The target was UPF0235 protein A2W00_00375, from unclassified Candidatus Eisenbacteria.

Target sequence: MSARIAVRVHPGARRAGLQGWRDDGALRIAVAAPPEGGRANRALLELLSDVLGVRRSALTLVRGASARDKVVDVRGLEAAELRRRIAVALREQEGGASD

Starting antibody Fv, numbered sequentially along each chain: VH: EVQLLESGPGLVKPSQTLSLTCTVSGGSIDSGTALWSWIRQHPGKGLEWIGYISYSGSTNYNPSLKSRVAMSVDTSKNQFSLTLSSVTAADTAVYYCARMLSLFRRFEIWGQGTLVTVSS VL: DIQMTQSPSSLSASVGDRVTIACRASQSIRNRVNWYQQKPGKAPKLLIYAAELLNSGVPSRFSGSGSGTDFTLTISSVRPEDFATYFCQQGYSRHLTFGQGTKVDIK

Modelled complex:
């Protein structure tokens, strides 16, 4: 099984992370990597792998390779579980990790 | 998929420095979400976290080992390394390198481990 | 630092049994507990993170629960490949710590 997620990528950010949902349902994501040479795409998929708890190989960039609006296919998660894991990650970012 | 492999001497004499390298393959050490980590396991015992290093060289060490531990990263070789100075028999353990994900600080991928014996 | 105490230290189970392992933190760590399985001669393998989230490729018979200080790992119906040692680990503080382990043996 698989699920797709629409994302809006902001490359070249000082800090990588989730920036919340847009009104259109896309997930806003910042990556530190610049857009050139596919580096932002690699950083995006690494961040999603971390957030969703799936292997990098379960993620496929199916639309928007050269655009900031992208669609990623995620194998091994149903859509409801994908959204739940994003919600958990957003709460973790809001609460901050104790250091 | 990312794989990790520990390398270094299996036998170290007391008072010497233990030195290990972890080679990362199937992916890049240059990752904003990964913290490259060392964990050890004493014979028949539990797991003890040693420290982690980011691809940019930022470190965090276990306070109980901090005075003896140093870690480094070499992005051009896709490797990171551990040194532990002034070793004693108490440092005998299986040493693992691991990829830690910064979200929830979980050890996602582990090397196979290498036994280091400290013996006179 | 944050001490992670597992109970029991060991248990015996038959194939098909429900197994529950507890982990208690010495202070609140919210949901920042991870669970690992280790078989003899092998590296640990991540099972559960954030107290309840199943890592990729982990069978659904594994589940985790808890928040604050008290956490559990449950195997709903133990299989032969599940006989191993299990560790909890907190990711809350800068000093990462593991529980002492729980060995699950065949009865």
């Amino acid at each position: 099984m698989s699920a797709r997620i629409a994302v809006r990528v902001h490359p070249g950010a000082r800090r990588a992370g989730l920036q919340g949902w847009r009104d259109d349902g896309a997930l806003r994501i910042a990556v530190a990597a610049p857009p050139e040479g596919g580096r932002a795409n690699r950083a995006l998929l690494e961040l999603l792998s971390d957030v969703l708890g799936v292997r990098r190989s379960a993620l496929t960039l199916v639309r928007g390779a050269s655009a900031r609006d992208k669609v990623v296919d995620v194998r091994g998660l149903e859509a409801a579980e994908l959204r739940r894991r994003i919600a958990v990650a957003l709460r973790e970012q809001e609460g901050g990790a104790s250091d | 998929e990312v794989q990790l492999l520990e390398s270094g001497p299996g036998l170290v004499k007391p008072s010497q420095t233990l030195s290990l390298t972890c080679t990362v393959s199937g992916g890049s050490i240059d990752s904003g979400t990964a913290l490259w980590s060392w964990i050890r396991q004493h014979p028949g015992k539990g797991l003890e976290w040693i420290g982690y290093i980011s691809y940019s060289g930022s470190t965090n060490y276990n306070p109980s080992l901090k005075s003896r531990v140093a870690m480094s990263v070499d992005t051009s070789k896709n490797q990171f390394s551990l040194t532990l100075s002034s070793v004693t028999a108490a440092d005998t353990a299986v040493y693992y390198c691991a990829r830690m994900l910064s979200l929830f600080r979980r050890f996602e991928i582990w090397g196979q481990g290498t036994l280091v014996t400290v013996s006179s | 630092d944050i001490q992670m105490t597992q109970s029991p230290s060991s248990l015996s189970a038959s194939v098909g049994d429900r197994v529950t392992i507890a982990c208690r933190a010495s202070q609140s760590i919210r949901n920042r507990v991870n669970w690992y399985q280790q078989k003899p001669g092998k590296a640990p393998k991540l099972l559960i993170y954030a107290a309840e989230l199943l890592n990729s490729g982990v069978p659904s018979r594994f589940s985790g629960s808890g928040s604050g200080t008290d956490f559990t790992l449950t195997i709903s119906s133990v299989r032969p490949e599940d006989f191993a040692t299990y560790f909890c680990q907190q990711g809350y503080s800068r000093h990462l710590t593991f529980g002492q382990g729980t060995k699950v043996d065949i009865k």

Nothing was measured in a laboratory: all structures were predicted, and each effect was judged by a computed score for the interface.

## Step 1: light-chain Y92F

Light-chain Y92, in CDR-L3, had no stable contact with the target. Removing its hydroxyl with Y92F left the score essentially unchanged, and the starting antibody remained the working design. F92 lay against target D99 and light-chain R30 gained a salt bridge to the same residue, but these additions brought no evident benefit.

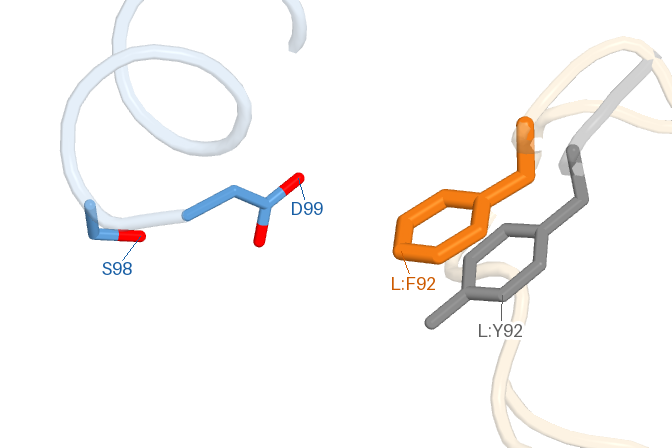
Light-chain Y92F near target S98 and D99, with the old side chain gray, the new one orange and target residues blue. Dashes in these pictures mark polar contacts in a single prediction; the text goes by what most predictions agree on, which may be fewer bonds.

## Step 2: light-chain R30F

The swap R30F replaced a CDR-L1 arginine that only grazed target R91, E92 and G95. The variant was inferior by the score and was dropped. It could not be placed reliably on the target; an aromatic ring may have suited this charged patch less well than a flexible cation.

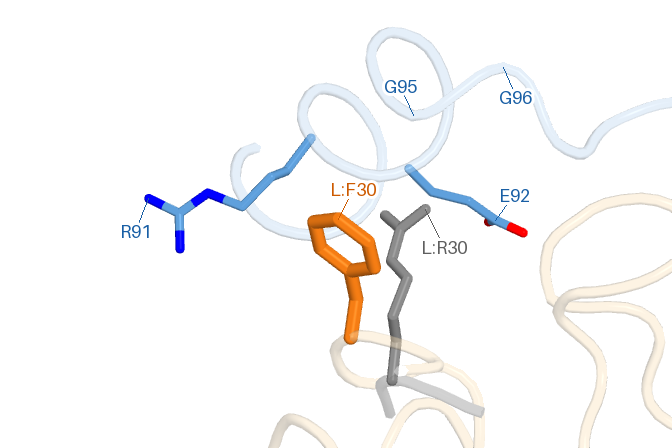
Light-chain R30F beside target R91, E92, G95 and G96.

## Step 3: heavy-chain S56R and L101T

Heavy-chain S56, in CDR-H2, had no lasting target contact, while L101, in CDR-H3, rested against target D50. Together, S56R and L101T proved superior by the score and entered the working design.

R56 found no steady partner, and T101 still touched D50. That aspartate gained a hydrogen bond from heavy-chain T33 and traded a salt bridge with heavy-chain R106 for one with heavy-chain R99, although the like charge of heavy-chain E108 also came close. A smaller, polar neighbor plausibly suited the carboxylate, but this step could not separate the swaps.

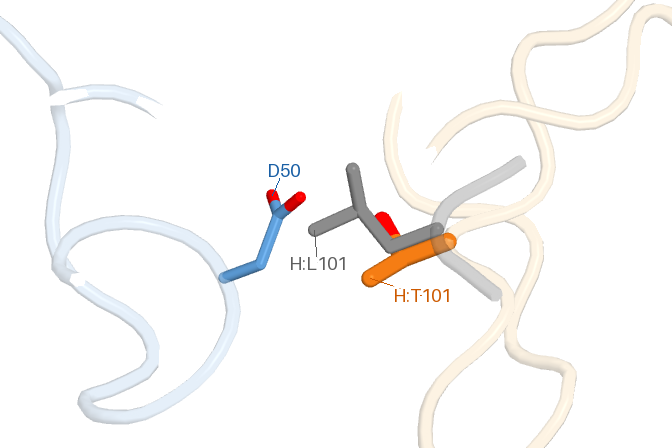
Heavy-chain L101T next to target D50.

## Step 4: light-chain L53A

In CDR-L2, L53A shortened a leucine that leaned on target R85. By the score the result was far inferior, so leucine stayed. No dependable binding mode emerged, perhaps because alanine was too short to cover the nonpolar stem of the arginine.

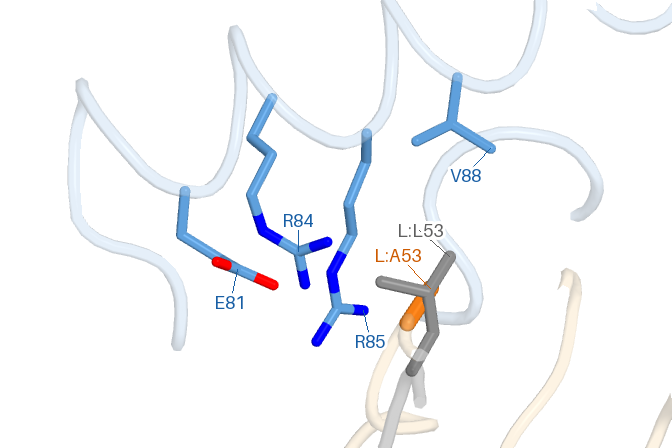
Light-chain L53A among target E81, R84, R85 and V88.

## Step 5: heavy-chain R106P

Heavy-chain R106, in CDR-H3, hydrogen-bonded to the backbone of target D50. R106P was far inferior by the score and was discarded. The modelled complex became uncertain. Proline restricts the backbone and lacks an amide hydrogen, so it may have distorted the loop.

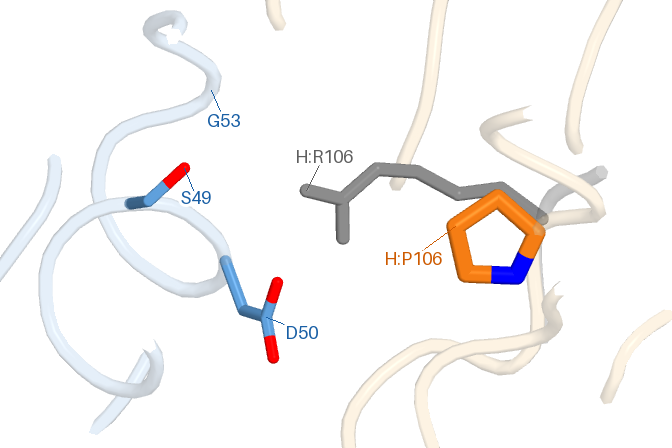
Heavy-chain R106P near target S49, D50 and G53.

## Step 6: heavy-chain R106Q and light-chain S56T

Heavy-chain R106Q replaced the same partner of the D50 backbone. Light-chain S56T changed a CDR-L2 serine that touched target V54 and shared a backbone-to-backbone hydrogen bond with target G53. The score rated the pair far inferior, and neither was kept. No reliable arrangement was predicted. Threonine's extra methyl might have crowded the close backbone approach, though either swap could have been responsible.

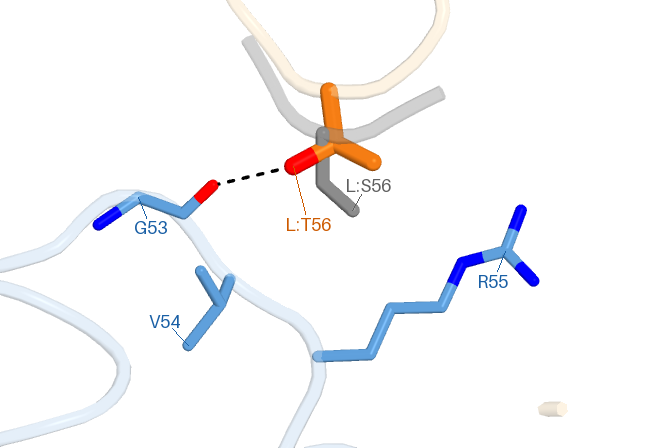
Light-chain S56T beside target G53, V54 and R55.

## Step 7: heavy-chain L103I

L103I moved the branch point of a CDR-H3 side chain that touched target V51 and E92. Superior by the score, this variant became the working design. I103 settled against target D50 and A89, heavy-chain F104 also reached A89, and light-chain R32 gained a hydrogen bond to the backbone of target E92. Since both isomers are hydrophobic, the gain probably came from shape.

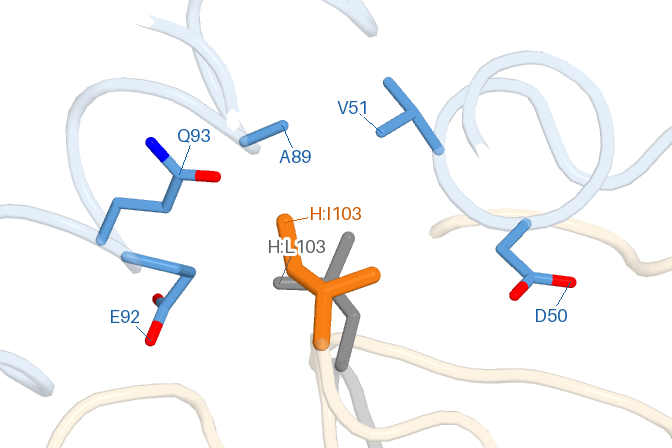
Heavy-chain L103I among target D50, V51, A89 and E92.

## Step 8: heavy-chain R105N

In CDR-H3, R105 formed a salt bridge with target D99, the last residue of the chain. The swap R105N gave a design far inferior by the score, and arginine was retained. Asparagine held no steady contact, and heavy-chain I103 parted from target A89. The short, neutral amide presumably lacked the reach and charge to hold the acidic tail.

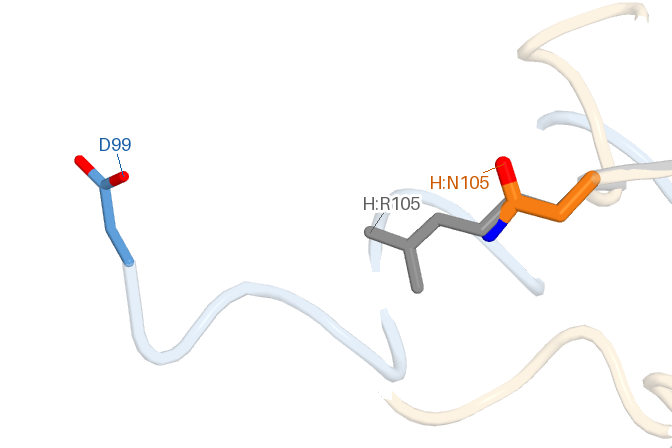
Heavy-chain R105N with target D99.

## Step 9: heavy-chain R106K

R106K put a different cation at the position bonded to the backbone of target D50. The score was comparable, and the working design stood. Lysine kept that bond and added packing and a salt bridge with D50. Heavy-chain T101 and S102 also gained bonds to D50, while heavy-chain T33, R99 and I103 lost contacts with it, so gains and losses may have cancelled.

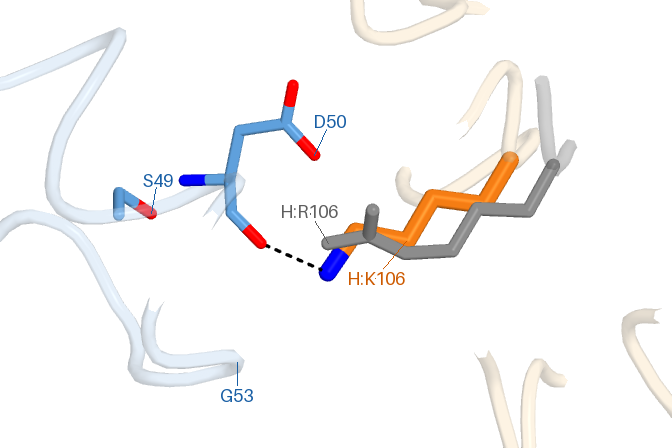
Heavy-chain R106K near target S49, D50 and G53.

## Step 10: light-chain L53D and S56V

Light-chain L53 now lay against target R85 and V88, and light-chain S56 still met target G53 and V54. The combination of L53D and S56V was far inferior by the score and was rejected. Its position on the target was unresolved. Aspartate might have paired with R85, but it gave up nonpolar surface, and valine branched near a backbone hydrogen bond. Either could have done the harm.

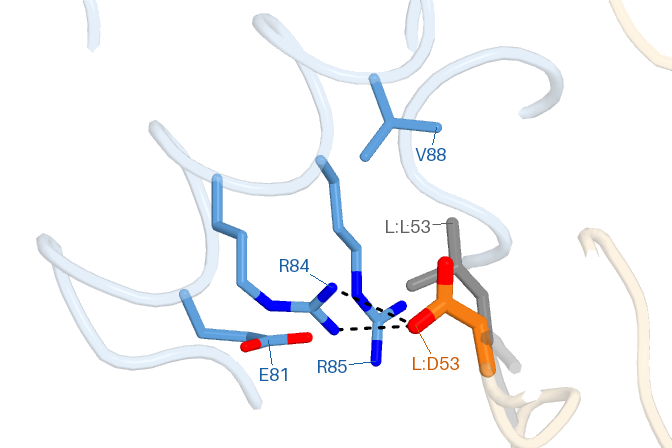
Light-chain L53D among target E81, R84, R85 and V88.

## Step 11: heavy-chain R106P

R106P was next applied to the working design containing heavy-chain I103, where the arginine still bonded to the backbone of target D50. Once more it was far inferior by the score and was set aside. The lack of a trustworthy complex in both backgrounds suggested that the loop could not accommodate proline here.

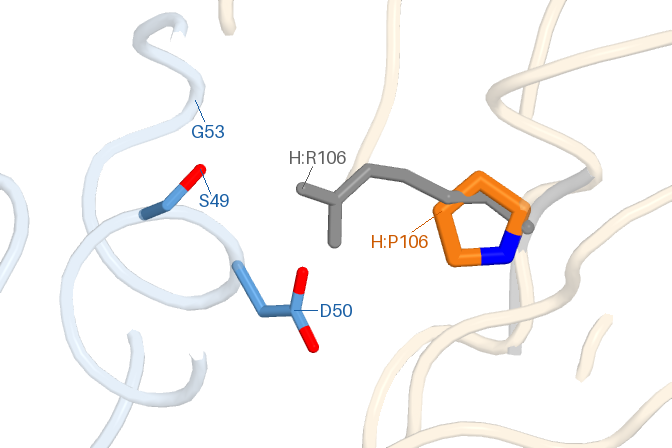
Heavy-chain R106P, with the variant superimposed on the earlier design's pose, near target S49, D50 and G53.

## Step 12: light-chain R32N

Light-chain R32, in CDR-L1, engaged target E92 through packing, a salt bridge and a hydrogen bond to its backbone. R32N came out inferior by the score and was not carried forward. Asparagine had no stable partner and the antibody sat differently, suggesting that arginine had helped set its orientation.

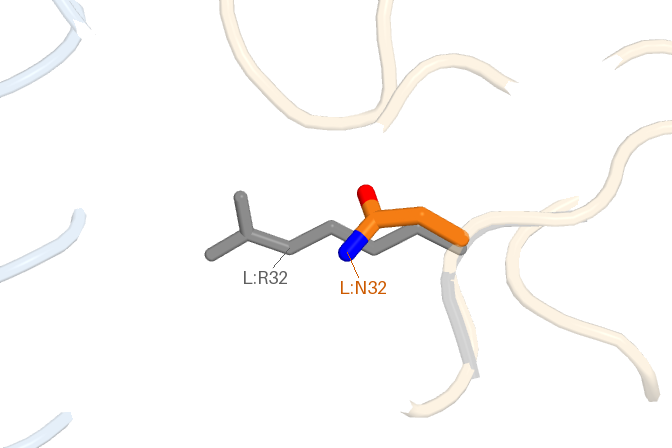
Light-chain R32N, with the old binder superimposed on the new pose and no target residue near enough to draw.

## Step 13: heavy-chain R106I

R106I placed a hydrocarbon side chain where arginine had bonded to the backbone of target D50. The two designs were about level by the score, so arginine remained. Isoleucine made no persistent contact, while heavy-chain T33 shifted from target D50 to A43 and E46. Neither the charge nor the hydrogen bond at 106 therefore seemed essential, which supported a backbone explanation for proline's effect.

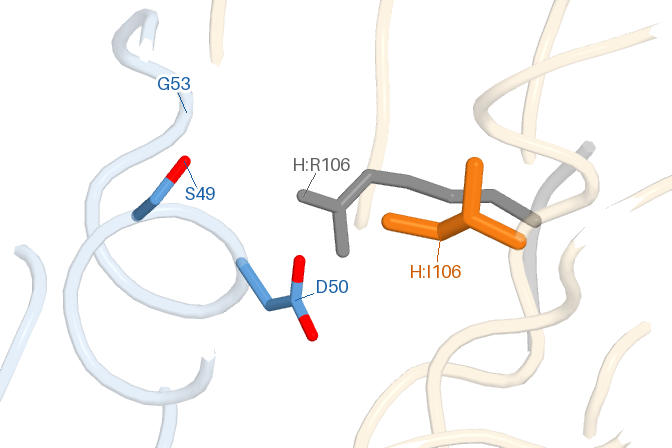
Heavy-chain R106I beside target S49, D50 and G53.

## Step 14: heavy-chain S31D and light-chain R32E

Heavy-chain S31D, in CDR-H1, replaced a hydrogen-bond partner of target E46, and light-chain R32E reversed the charge facing target E92. The score hardly moved, and the working design was kept. The antibody adopted another pose, with D31 just brushing target R15 and A16, and E32 just reaching target R84. Repositioning may have spared the new acids from repulsion, but such faint contacts did not explain the even result.

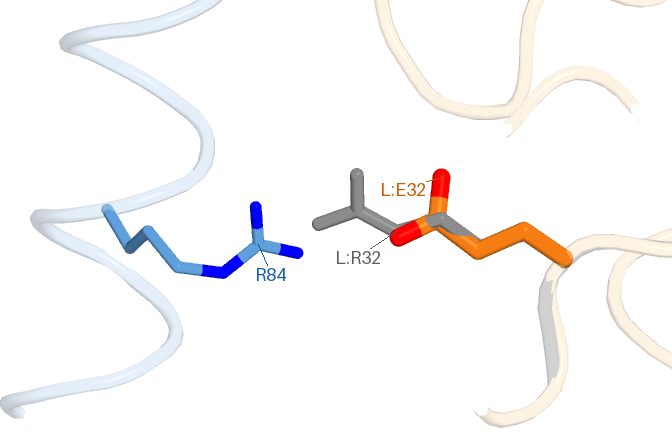
Light-chain R32E near target R84, with the old binder superimposed on the new pose.

## Step 15: light-chain N31I

In CDR-L1, N31 hydrogen-bonded to target E92. The swap N31I was superior by the score and joined the working design. Isoleucine packed against E92, possibly covering its methylene groups. Elsewhere, the backbones of heavy-chain S102 and I103 gained hydrogen bonds to target D50, which lost its links to heavy-chain T33 and R99, and the T33 backbone bonded to target E46. Some of the benefit may thus have come from reseating the heavy-chain loops.

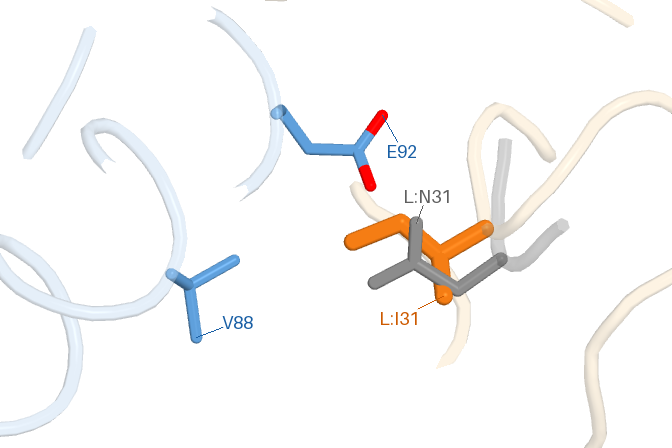
Light-chain N31I beside target V88 and E92.

## Step 16: heavy-chain T101L

T101L restored the original leucine where threonine touched target D50. The reversal was inferior by the score, and threonine stayed. Leucine still met D50, but the bond from the heavy-chain S102 backbone disappeared, as did the links from heavy-chain T33 and R99 to target E46. This isolated an advantage for threonine in this background, probably because it left room for the surrounding polar contacts.

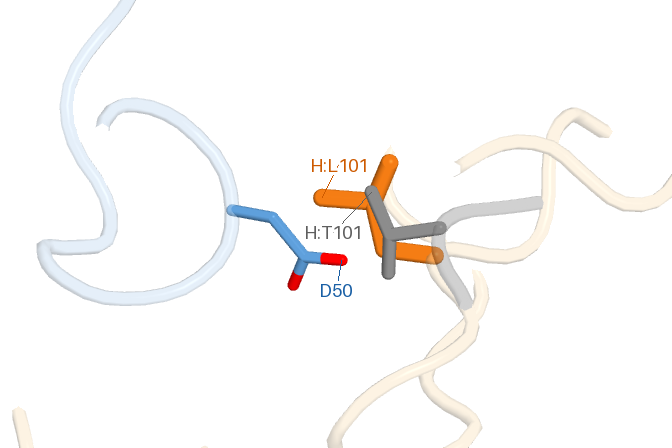
Heavy-chain T101L next to target D50.

## Step 17: heavy-chain I103V and light-chain Y92F

Heavy-chain I103V trimmed a residue that touched target D50 and V51 and bonded to D50 through its backbone. Light-chain Y92F altered a ring now resting on target A97 and S98. The pair was roughly equivalent by the score and was not adopted. Both positions kept their contacts, suggesting that the missing methyl and hydroxyl had contributed little.

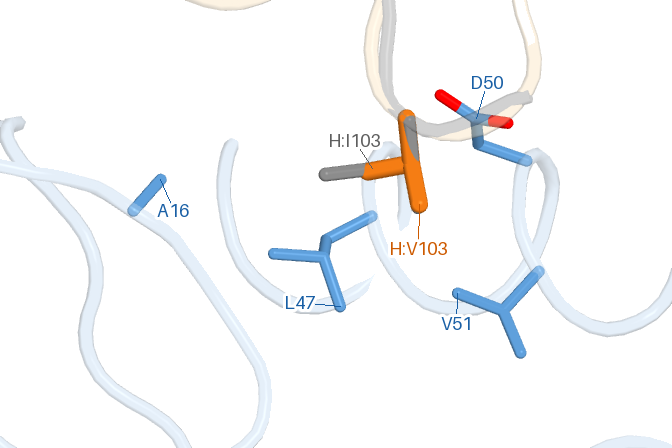
Heavy-chain I103V among target A16, L47, D50 and V51.

## The resulting design

The best design came from step 15 and carried heavy-chain S56R, L101T and L103I with light-chain N31I. It was far superior to the start by the score, and its interface was predicted with confidence.

Final sequence: VH: EVQLLESGPGLVKPSQTLSLTCTVSGGSIDSGTALWSWIRQHPGKGLEWIGYISYRGSTNYNPSLKSRVAMSVDTSKNQFSLTLSSVTAADTAVYYCARMTSIFRRFEIWGQGTLVTVSS VL: DIQMTQSPSSLSASVGDRVTIACRASQSIRIRVNWYQQKPGKAPKLLIYAAELLNSGVPSRFSGSGSGTDFTLTISSVRPEDFATYFCQQGYSRHLTFGQGTKVDIK

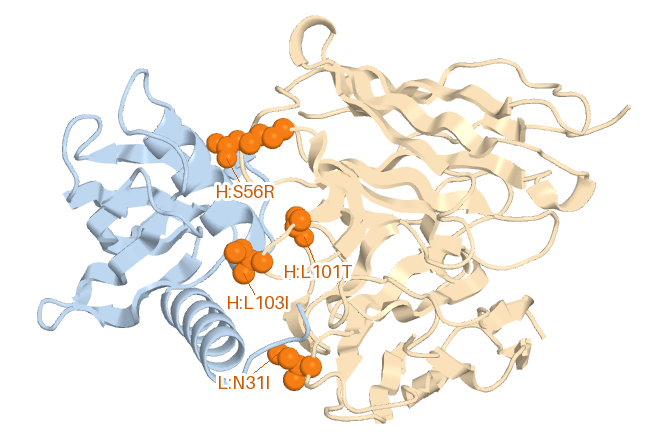
The final complex, with the target pale blue, the binder pale orange and side chains that differ from the start as orange spheres.

The predictions favored a CDR-H3 that offered backbone hydrogen bonds to target D50 and nonpolar side chains to V51, V88 and A89. In the heavy chain, this meant threonine over leucine at 101 and a β-branched hydrophobic residue at 103, alongside F104, which was never varied. Arginine at 105 paired with target D99, whereas 106 accepted arginine, lysine or isoleucine. The contribution of heavy-chain R56 remained unknown.

In the light chain, the predictions favored isoleucine at 31 between arginines at 30 and 32, all meeting target E92, and leucine at 53 against target R85. Serine was the safest choice at light-chain 56, although its branched replacements appeared only in paired swaps. The changes to avoid, as modelled, were proline at heavy-chain 106, asparagine at heavy-chain 105 or light-chain 32, phenylalanine at light-chain 30, and loss of nonpolar bulk at light-chain 53.